An antibody Fv against elongation factor P

A tryptophan, the only one in the target sequence, sits in a helix at the site examined here, among both aliphatic and charged side chains. The target was elongation factor P from Paracoccaceae, and the binder was a 224-residue antibody Fv. All structures and outcomes below are in silico predictions from a model, and none was measured.

Target sequence: MFRDTDGIAFDNEQGDRARRLFAAVVMAVMEDAVKEEKKTGRGASDLASWARSRDGRTVLSCAGIEPNERSISGMISYVRSGGRQGMSDGREELPEAA

Starting binder: VH: QVQLVQSGAEVKKPGASVKVSCKASGYTFTDSFMHWVRQAPGQGLEWIGKIDPGDGRTHFNQKFEDRATLTVDRSTSTVYMELSSLRSEDTAVYYCAKNNFLRLGYWGQGTTVTVSS VL: DIQMTQSPSSLSASVGDRVTITCRTSGNILSLLAWYQQKPGKAPKLLIYNAKFLADAVPSRFSGSGSGTDYTLTISSLQPEDFATYYCQHLSLSYATFGGGTKVEIK

Structure prediction before any mutation:
């Protein structure tokens, strides 16, 4: 899955791949929350509950998103807005990795 | 390590209710969703629902929404699944499964529920 | 809600064969797909998560691939212990869906 490279380059490349994978997972979760919000009105609250869980915080951290209330509030706003009028996957809203 | 131990087999009549327990150990109970999945004899896997043990929030497959209840006892690290108004088609093995980031990495041993007159 | 269609529903193969099982989804699931193995009388066992990553202690003859709406589980050289039923699964924040299963029988 991951391939070896130079020590420093290896860590950067594997870290970048892992970050992109977890970021894609965050976007998929947010897309599902948008759909659920439209169907039942519970999408944002379910997303927030997940984001505050250990699993959710771990995914956010691995994606480069600090799992704090500011980040979660932004995710809630995204879901309640219906994905900002059809913004695909929400990549523009992800914080840059530290 | 992570272990999910379920209560024993149940035999019920149509119209009754059943309550199956799932005791978790080896991780922080409130850190992961717990899912319930069933499998009728010779059939595939069917998702029933999930609960966040941290705040008690639940989601259900619409098929079960009217009849299924999920609760937790945080002091014993145990999740309960109750299914009411049982029918013969509810005969199945019922599994609890621990969420590991949008996948079910650990499963209980299963609880057989038989509904017959 | 995402519908999951597995094919084939069953297959027979010989030890050493390459086996391919497919899972097609009604909408793009962004590789949020897992594969499970279930042997008779036992709980399912996670094999693959996020479409392509092997779970702990899963033999390297198992691999997952695909994206979007089309996903594949491959067993590169079938072993006698691989007789089982295989399920794909999409798990989202609000719901989970399993494919109908593929029973693999050893000739």
């Amino acid at each position: 899955m991951f391939r070896d490279t130079d020590g420093i380059a290896f860590d950067n490349e594997q870290g970048d791949r892992a970050r992109r994978l977890f970021a894609a997972v965050v976007m998929a979760v947010m897309e599902d929350a948008v759909k659920e919000e439209k169907k039942t009105g519970r999408g944002a609250s379910d997303l927030a509950s997940w984001a505050r869980s250990r699993d959710g915080r771990t995914v956010l951290s691995c994606a480069g998103i600090e799992p704090n209330e500011r980040s979660i509030s932004g995710m809630i706003s995204y879901v309640r807005s219906g994905g900002r009028q059809g913004m695909s996957d929400g990549r523009e809203e992800l914080p840059e990795a530290a | 390590q992570v272990q999910l131990v379920q209560s024993g087999a149940e035999v019920k009549k149509p119209g009754a209710s059943v309550k199956v327990s799932c005791k978790a150990s080896g991780y922080t109970f409130t850190d992961s969703f717990m899912h319930w999945v069933r499998q009728a004899p010779g059939q595939g896997l069917e998702w029933i629902g999930k609960i966040d043990p941290g705040d008690g929030r639940t989601h259900f497959n619409q098929k079960f929404e009217d009849r299924a209840t999920l609760t937790v006892d945080r002091s014993t690290s145990t999740v309960y699944m109750e299914l009411s108004s049982l029918r013969s088609e509810d005969t199945a093995v019922y599994y609890c499964a621990k969420n590991n980031f949008l996948r079910l990495g650990y499963w209980g041993q299963g609880t057989t529920v038989t509904v017959s007159s | 809600d995402i519908q999951m269609t597995q094919s084939p529903s069953s297959l027979s193969a010989s030890v050493g064969d390459r086996v391919t099982i497919t899972c097609r989804t009604s909408g793009n699931i962004l590789s949020l797909l897992a594969w499970y193995q279930q042997k008779p009388g036992k709980a399912p066992k996670l094999l693959i998560y996020n479409a392509k990553f092997l779970a702990d202690a899963v033999p390297s003859r198992f691999s997952g691939s695909g994206s979007g709406t089309d996903y594949t589980l491959t067993i590169s050289s079938l072993q006698p212990e691989d007789f089982a039923t295989y399920y794909c699964q999409h798990l989202s924040l609000s719901y989970a869906t399993f494919g109908g299963g593929t029973k693999v029988e050893i000739k």

Binder residues are marked HC (heavy chain) or LC (light chain), and all others are the target's. Numbering runs sequentially along each chain and follows no antibody scheme. The starting design, which the model could not place reliably on the target, served as the first lead.

Round 1. HC N100S + HC F101D + LC F53Y altered CDR-H3 and CDR-L2, where no contacts could yet be assigned. Modeling suggested that the binder lost affinity, and the changes were dropped. The variant also lacked a dependable pose, so contacts offered no explanation.

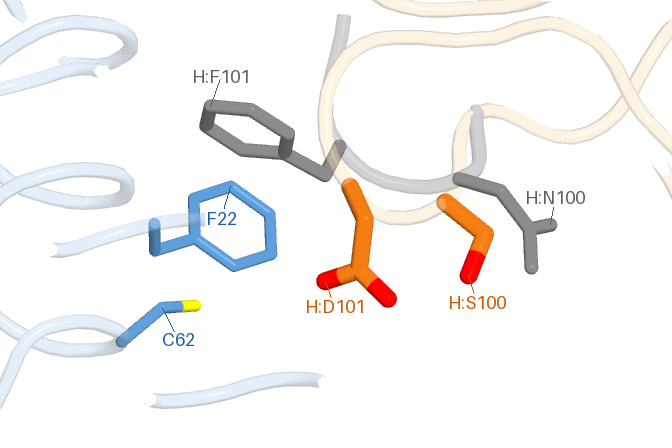
HC F101D and HC N100S near target F22 and C62, with the old binder laid onto the new pose; old side chains are gray, new ones orange and target residues blue. These views use one predicted model apiece and draw its polar contacts as dashes; a bond that most other predictions lack is treated as absent in the text.

Round 2. HC H59R + LC S94Y changed CDR-H2 and CDR-L3, again with no known contacts. The pair was likely an improvement and became the current lead. A credible pose appeared, with HC R59 salt-bridged to target E36 and D46, though close to the like-charged R42. LC Y94 lay against D32, A33, E36, G43 and D46 and hydrogen-bonded to the G43 backbone. Arginine plausibly suited the two acids, but this round could not apportion credit.

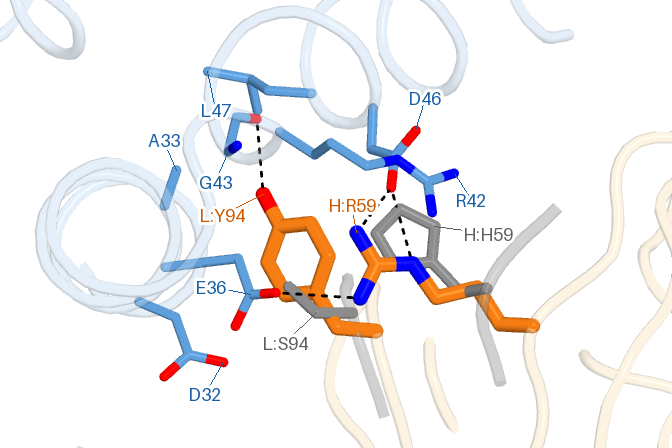
LC S94Y and HC H59R with target D32, A33, E36, R42, G43 and D46.

Round 3. HC D55G removed a CDR-H2 aspartate that only grazed target S49. Predicted affinity went up, and the change was kept. The glycine made no lasting contact, but HC F33 now rested on W50 and HC R57 hydrogen-bonded to S49. Losing the side chain may have let the loop settle closer.

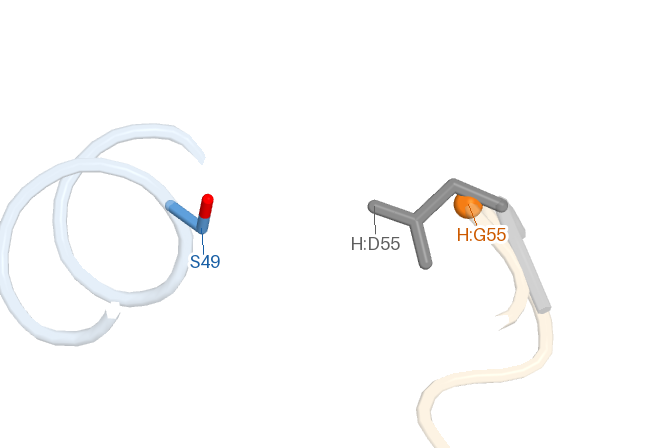
HC D55G beside target S49.

Round 4. HC R57Y replaced a CDR-H2 arginine that had a salt bridge to target D46 and a hydrogen bond to S49. The change weakened predicted binding and was discarded. Tyrosine lay against R42 and D46 and hydrogen-bonded to D46, which apparently did not make up for the charge pair in this pose.

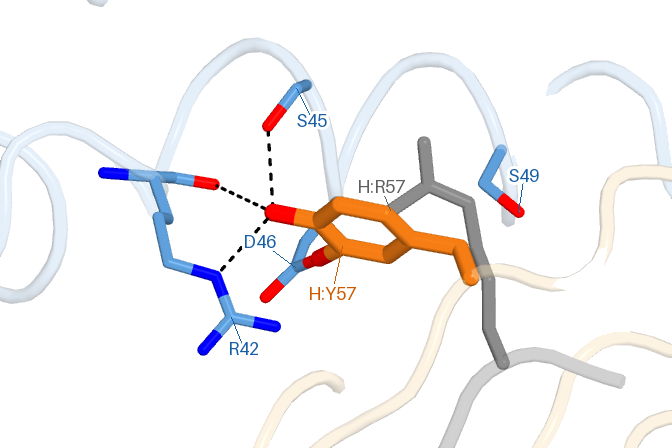
HC R57Y with target R42, S45, D46 and S49.

Round 5. HC R103E reversed the charge of a CDR-H3 residue that just brushed target D4. In the model, the binder lost much of its affinity, and the current lead stood. No reliable pose remained. So faint a contact hardly explains this, though the positive charge may have complemented nearby target acids.

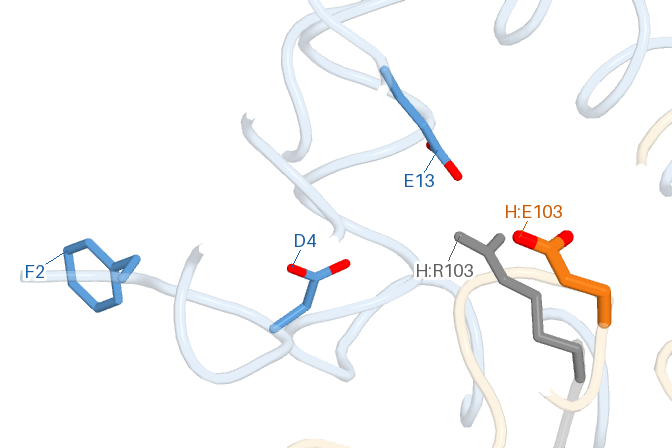
HC R103E with target F2, D4 and E13.

Round 6. LC A55K lengthened a CDR-L2 residue that had no persistent target contact. It was likely a wash and was not kept. The lysine only skimmed target D6. Elsewhere, HC N100 met D6 and LC L93 met V29, while HC R57 lost its hydrogen bond to S49, so small gains and losses may have cancelled.

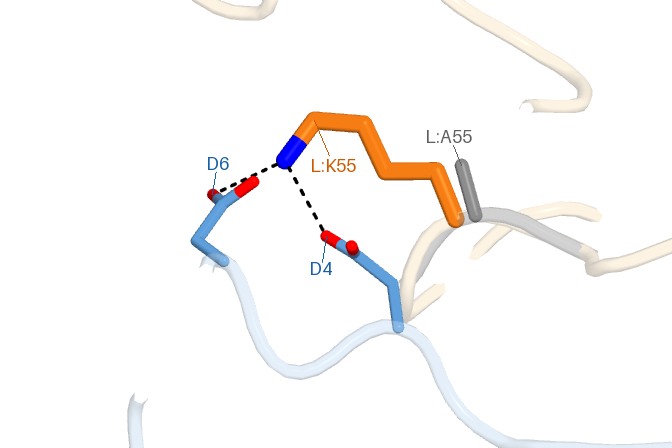
LC A55K near target D4 and D6.

Round 7. HC R103S + LC D56S + LC L93R replaced, respectively, the arginine near target D4, a CDR-L2 aspartate salt-bridged to R3, and a CDR-L3 leucine resting on L47 and W50. Predicted affinity fell steeply, and all three were dropped. The model could no longer place the binder with confidence. Putting a charge against nonpolar side chains was a plausible cause, but so was either lost charge.

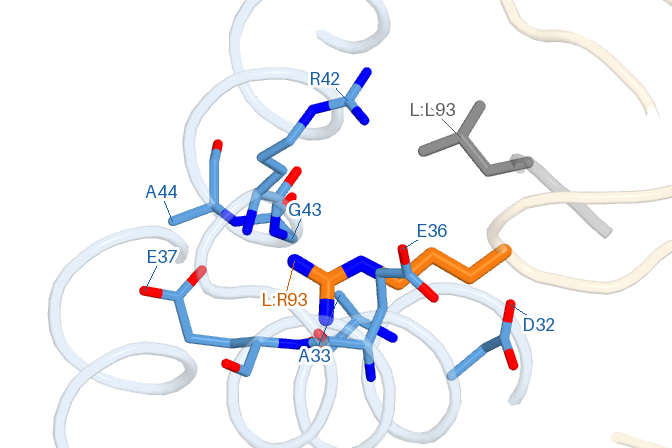
LC L93R, laid onto the earlier design's pose, with target D32, A33, E36, E37 and R42.

Round 8. HC S32Y + HC L102F + LC Y94S enlarged two residues and restored the original LC serine. HC S32 in CDR-H1 had scarcely reached target D55, HC L102 in CDR-H3 had grazed V25 and V29, and LC Y94 had covered D32, A33, E36, G43 and D46. The set greatly strengthened predicted binding and became the current lead. In a shifted pose, HC Y32 lay against R54 and D55 and hydrogen-bonded to D6, while HC F102 packed against V25, V29 and W50. LC S94 touched E36 and hydrogen-bonded to D46. HC D31 gained a backbone hydrogen bond with R54, and HC F33 and HC D52 engaged S49, although HC R57 let go of S49 and the LC left L21. The larger rings probably filled underused space, but no single change could be credited.

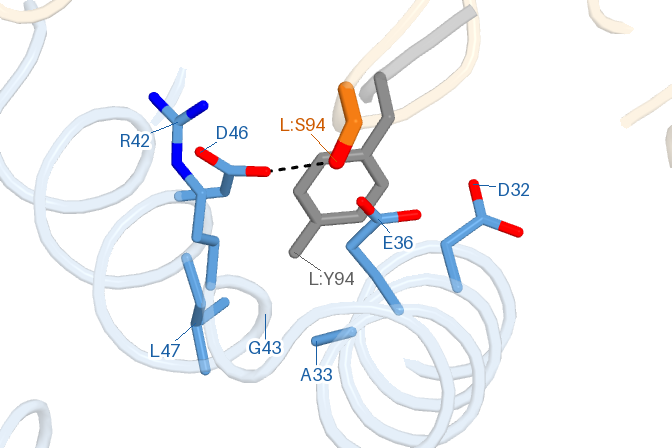
LC Y94S with target D32, A33, E36, G43 and D46.

Round 9. HC F33H + HC N99Y replaced a CDR-H1 ring lying on target S49 and W50 and a CDR-H3 asparagine hydrogen-bonded to D55. Modeling suggested a large loss of affinity, and the pair was rejected. HC H33 held no stable contact, and HC Y99 only brushed W50 and D55. The pose moved, breaking the HC D31 and HC Y32 contacts with R54 and the salt bridge from framework HC E65 to R42. Histidine may have been too polar, tyrosine too bulky, or both.

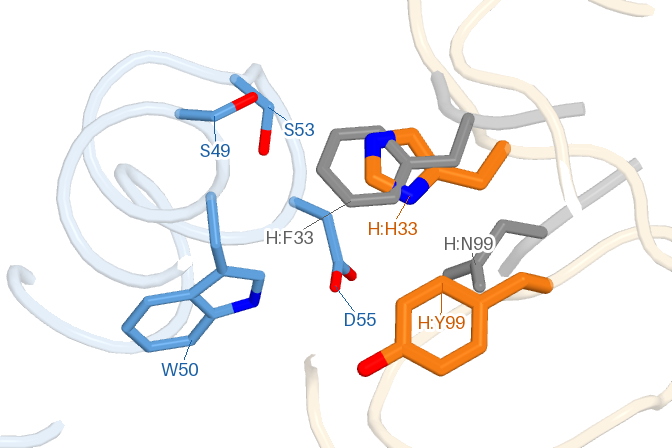
HC F33H and HC N99Y with target S49, W50, S53 and D55.

Round 10. HC R59N + LC L93K + LC Y95R changed three well-connected residues. HC R59 had bridged target E36 and D46, LC L93 had nestled among V29, A33, D46, L47 and W50, and LC Y95 had hydrogen-bonded to E36. The combination was likely a major setback and was dropped. No trustworthy pose survived, perhaps because salt bridges and nonpolar packing were disturbed together.

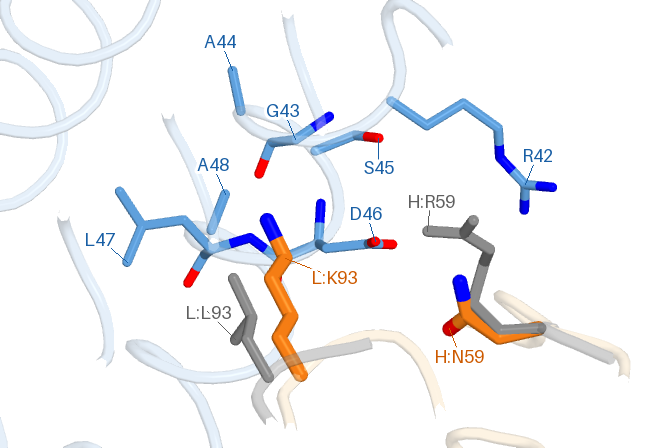
LC L93K and HC R59N, laid onto the earlier design's pose, with target R42, G43, S45, D46 and L47.

Round 11. HC R59H returned the starting histidine to the position that paired with target E36 and D46 and leaned on R42. Predicted affinity dropped sharply, so the arginine stayed. Histidine hydrogen-bonded to D46 but formed neither salt bridge. The pose shifted, costing contacts with S49 and R54. This single change suggested that arginine's reach and charge anchored the interface.

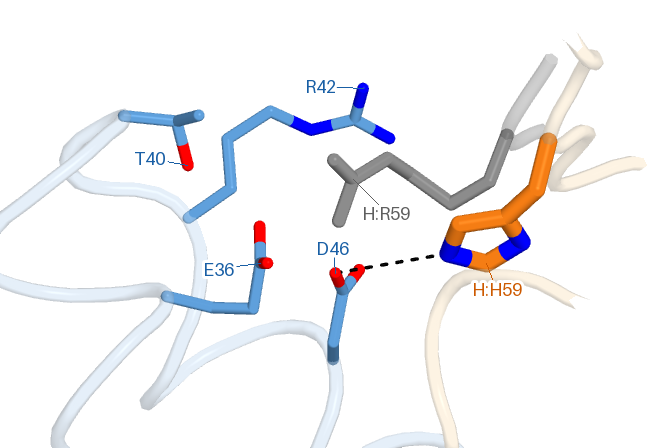
HC R59H with target E36, T40, R42 and D46.

Round 12. HC R57Y was tried again, now that the arginine hydrogen-bonded to target S45 and sat near the like-charged R42. The change left predicted binding about as it was and was not adopted. Tyrosine lay along S45, D46 and S49, with hydrogen bonds to D46. Unlike in round 4, there was no salt bridge to give up, which probably explained the difference.

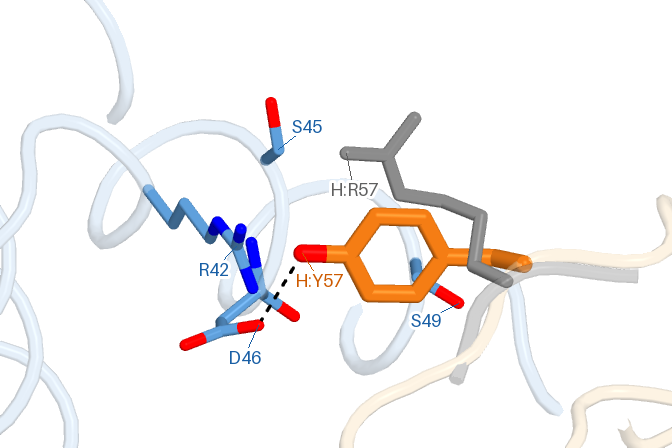
HC R57Y with target R42, S45, D46 and S49.

Round 13. HC F33L + LC S94T altered the ring on target S49 and W50 and the serine that touched E36 and hydrogen-bonded to D46. The modeled binder lost affinity heavily, and neither change was kept. With no dependable pose, the cause was unclear. Leucine may have covered the tryptophan poorly, but the threonine's share could not be separated.

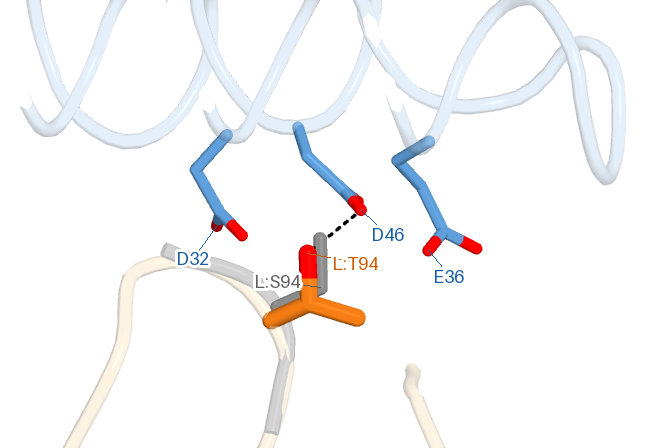
LC S94T with target D32, E36 and D46.

Round 14. HC Y32H + HC F101H + LC L30M changed three loops. HC Y32 had engaged target D6, R54 and D55, HC F101 had packed against I8, D55, T58 and V59, and LC L30 in CDR-L1 had touched A28. The set was likely a setback and was discarded. In a shifted pose, HC H32 barely reached D55. HC H101 touched F22 and V59 and hydrogen-bonded to D55, but left I8 and T58, while LC M30 spread over M27, A28 and E31. HC N99 lost its bond to D55. Reduced aromatic packing may have outweighed the new contacts.

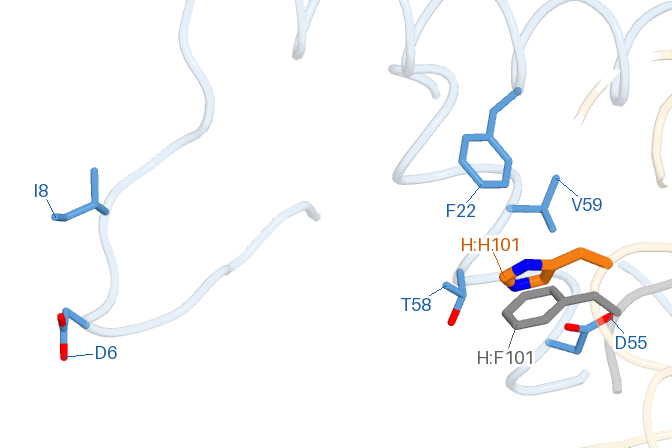
HC F101H with target D6, I8, F22, D55, T58 and V59.

Round 15. HC R59P put proline in place of the arginine bridging target E36 and D46. Predicted affinity went far down, and the current lead held. The pose became uncertain. Proline could supply neither salt bridge, consistent with the other replacements here, and may also have strained the backbone.

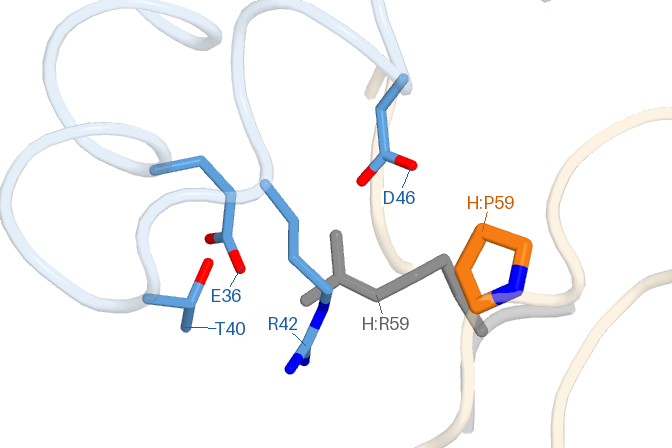
HC R59P with target E36, T40, R42 and D46.

Round 16. HC N99T + HC F102N replaced the hydrogen-bond partner of target D55 and the ring against V25, V29 and W50. The pair greatly weakened predicted binding and was dropped. HC T99 only grazed D55. HC N102 touched and hydrogen-bonded to W50 but left both valines. A small amide probably suited this greasy patch poorly, though the lost D55 bond may also have mattered.

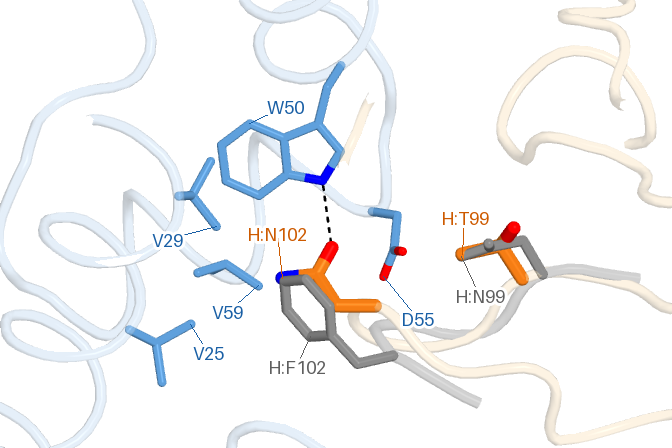
HC F102N and HC N99T with target V25, V29, W50, D55 and V59.

Round 17. LC L93Y enlarged the leucine that sat among target V29, A33, D46, L47 and W50 and made a backbone hydrogen bond to D32. Modeling suggested a large loss of affinity, so leucine was retained. Tyrosine touched the same five residues but exchanged the D32 bond for one to the A33 backbone. HC R59 stopped packing on D46, LC S94 left E36, and LC D1 lost its salt bridge to K39. Despite new contacts with V59 and F10 elsewhere, the ring seemed too large for its neighbors to stay seated.

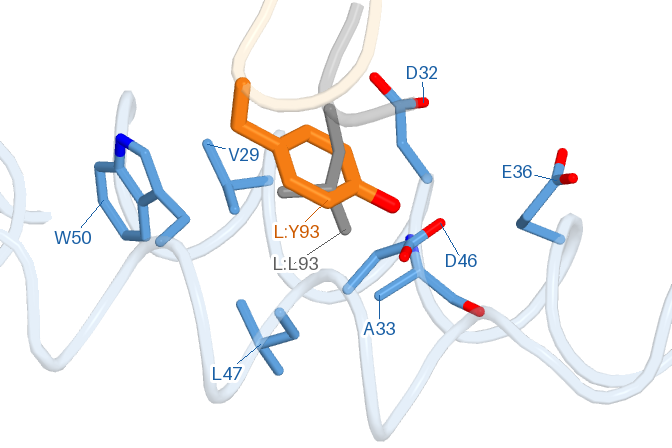
LC L93Y with target V29, D32, A33, E36, D46, L47 and W50.

Round 18. HC D31S replaced a CDR-H1 aspartate that held target R54 through a salt bridge, packing and a backbone-to-backbone hydrogen bond. It was likely neutral and was not carried forward. Serine kept only the backbone bond, and HC D52 lost its bond to S49. The salt bridge therefore appeared dispensable.

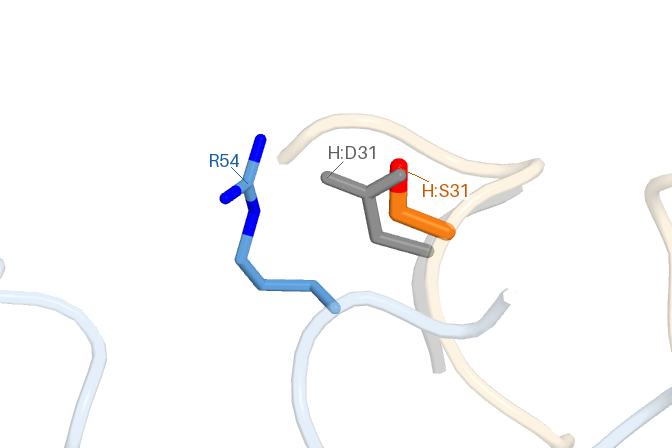
HC D31S beside target R54.

The best design overall was the lead from round 8, with a confidently modeled interface and far stronger predicted binding than the start. It carried HC S32Y + HC D55G + HC H59R + HC L102F, and its LC was back to the starting sequence.

Final binder: VH: QVQLVQSGAEVKKPGASVKVSCKASGYTFTDYFMHWVRQAPGQGLEWIGKIDPGGGRTRFNQKFEDRATLTVDRSTSTVYMELSSLRSEDTAVYYCAKNNFFRLGYWGQGTTVTVSS VL: DIQMTQSPSSLSASVGDRVTITCRTSGNILSLLAWYQQKPGKAPKLLIYNAKFLADAVPSRFSGSGSGTDYTLTISSLQPEDFATYYCQHLSLSYATFGGGTKVEIK

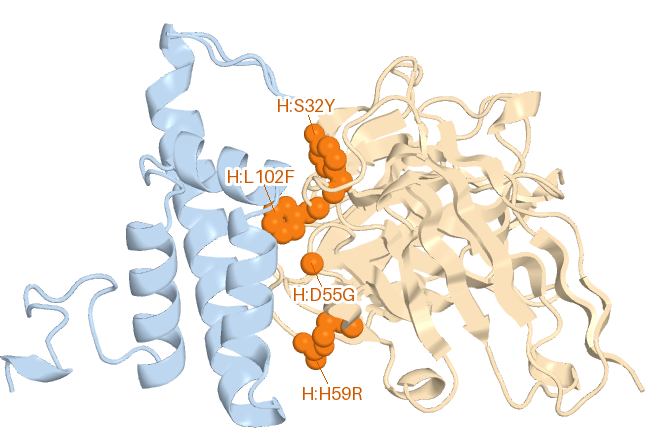
The final complex, with the target pale blue, the binder pale orange and side chains that differ from the start as orange spheres.

The predictions favored a binder that covered the nonpolar surface around target W50 and paired with the acids beside it. The clearest preferences, each tested by a single change, were arginine at HC 59, reaching E36 and D46, and a compact leucine at LC 93, among V29, A33, L47 and W50. Evidence from combined changes pointed to phenylalanine at HC 33 on S49 and W50, at HC 102 on V25, V29 and W50, and at HC 101 on I8, T58 and V59. It also favored tyrosine at HC 32 and asparagine at HC 99 around target D55, with serine at LC 94 and tyrosine at LC 95 bonding to D46 and E36. Glycine was preferred to aspartate at HC 55.

In the final pose, HC 31 tolerated serine and HC 57 tolerated tyrosine. The predictions argued against removing the HC 59 arginine, putting bulk or charge at LC 93, or swapping the contacting rings for smaller or more polar side chains. They also disfavored an acid at HC 103, even though that position hardly touched the target.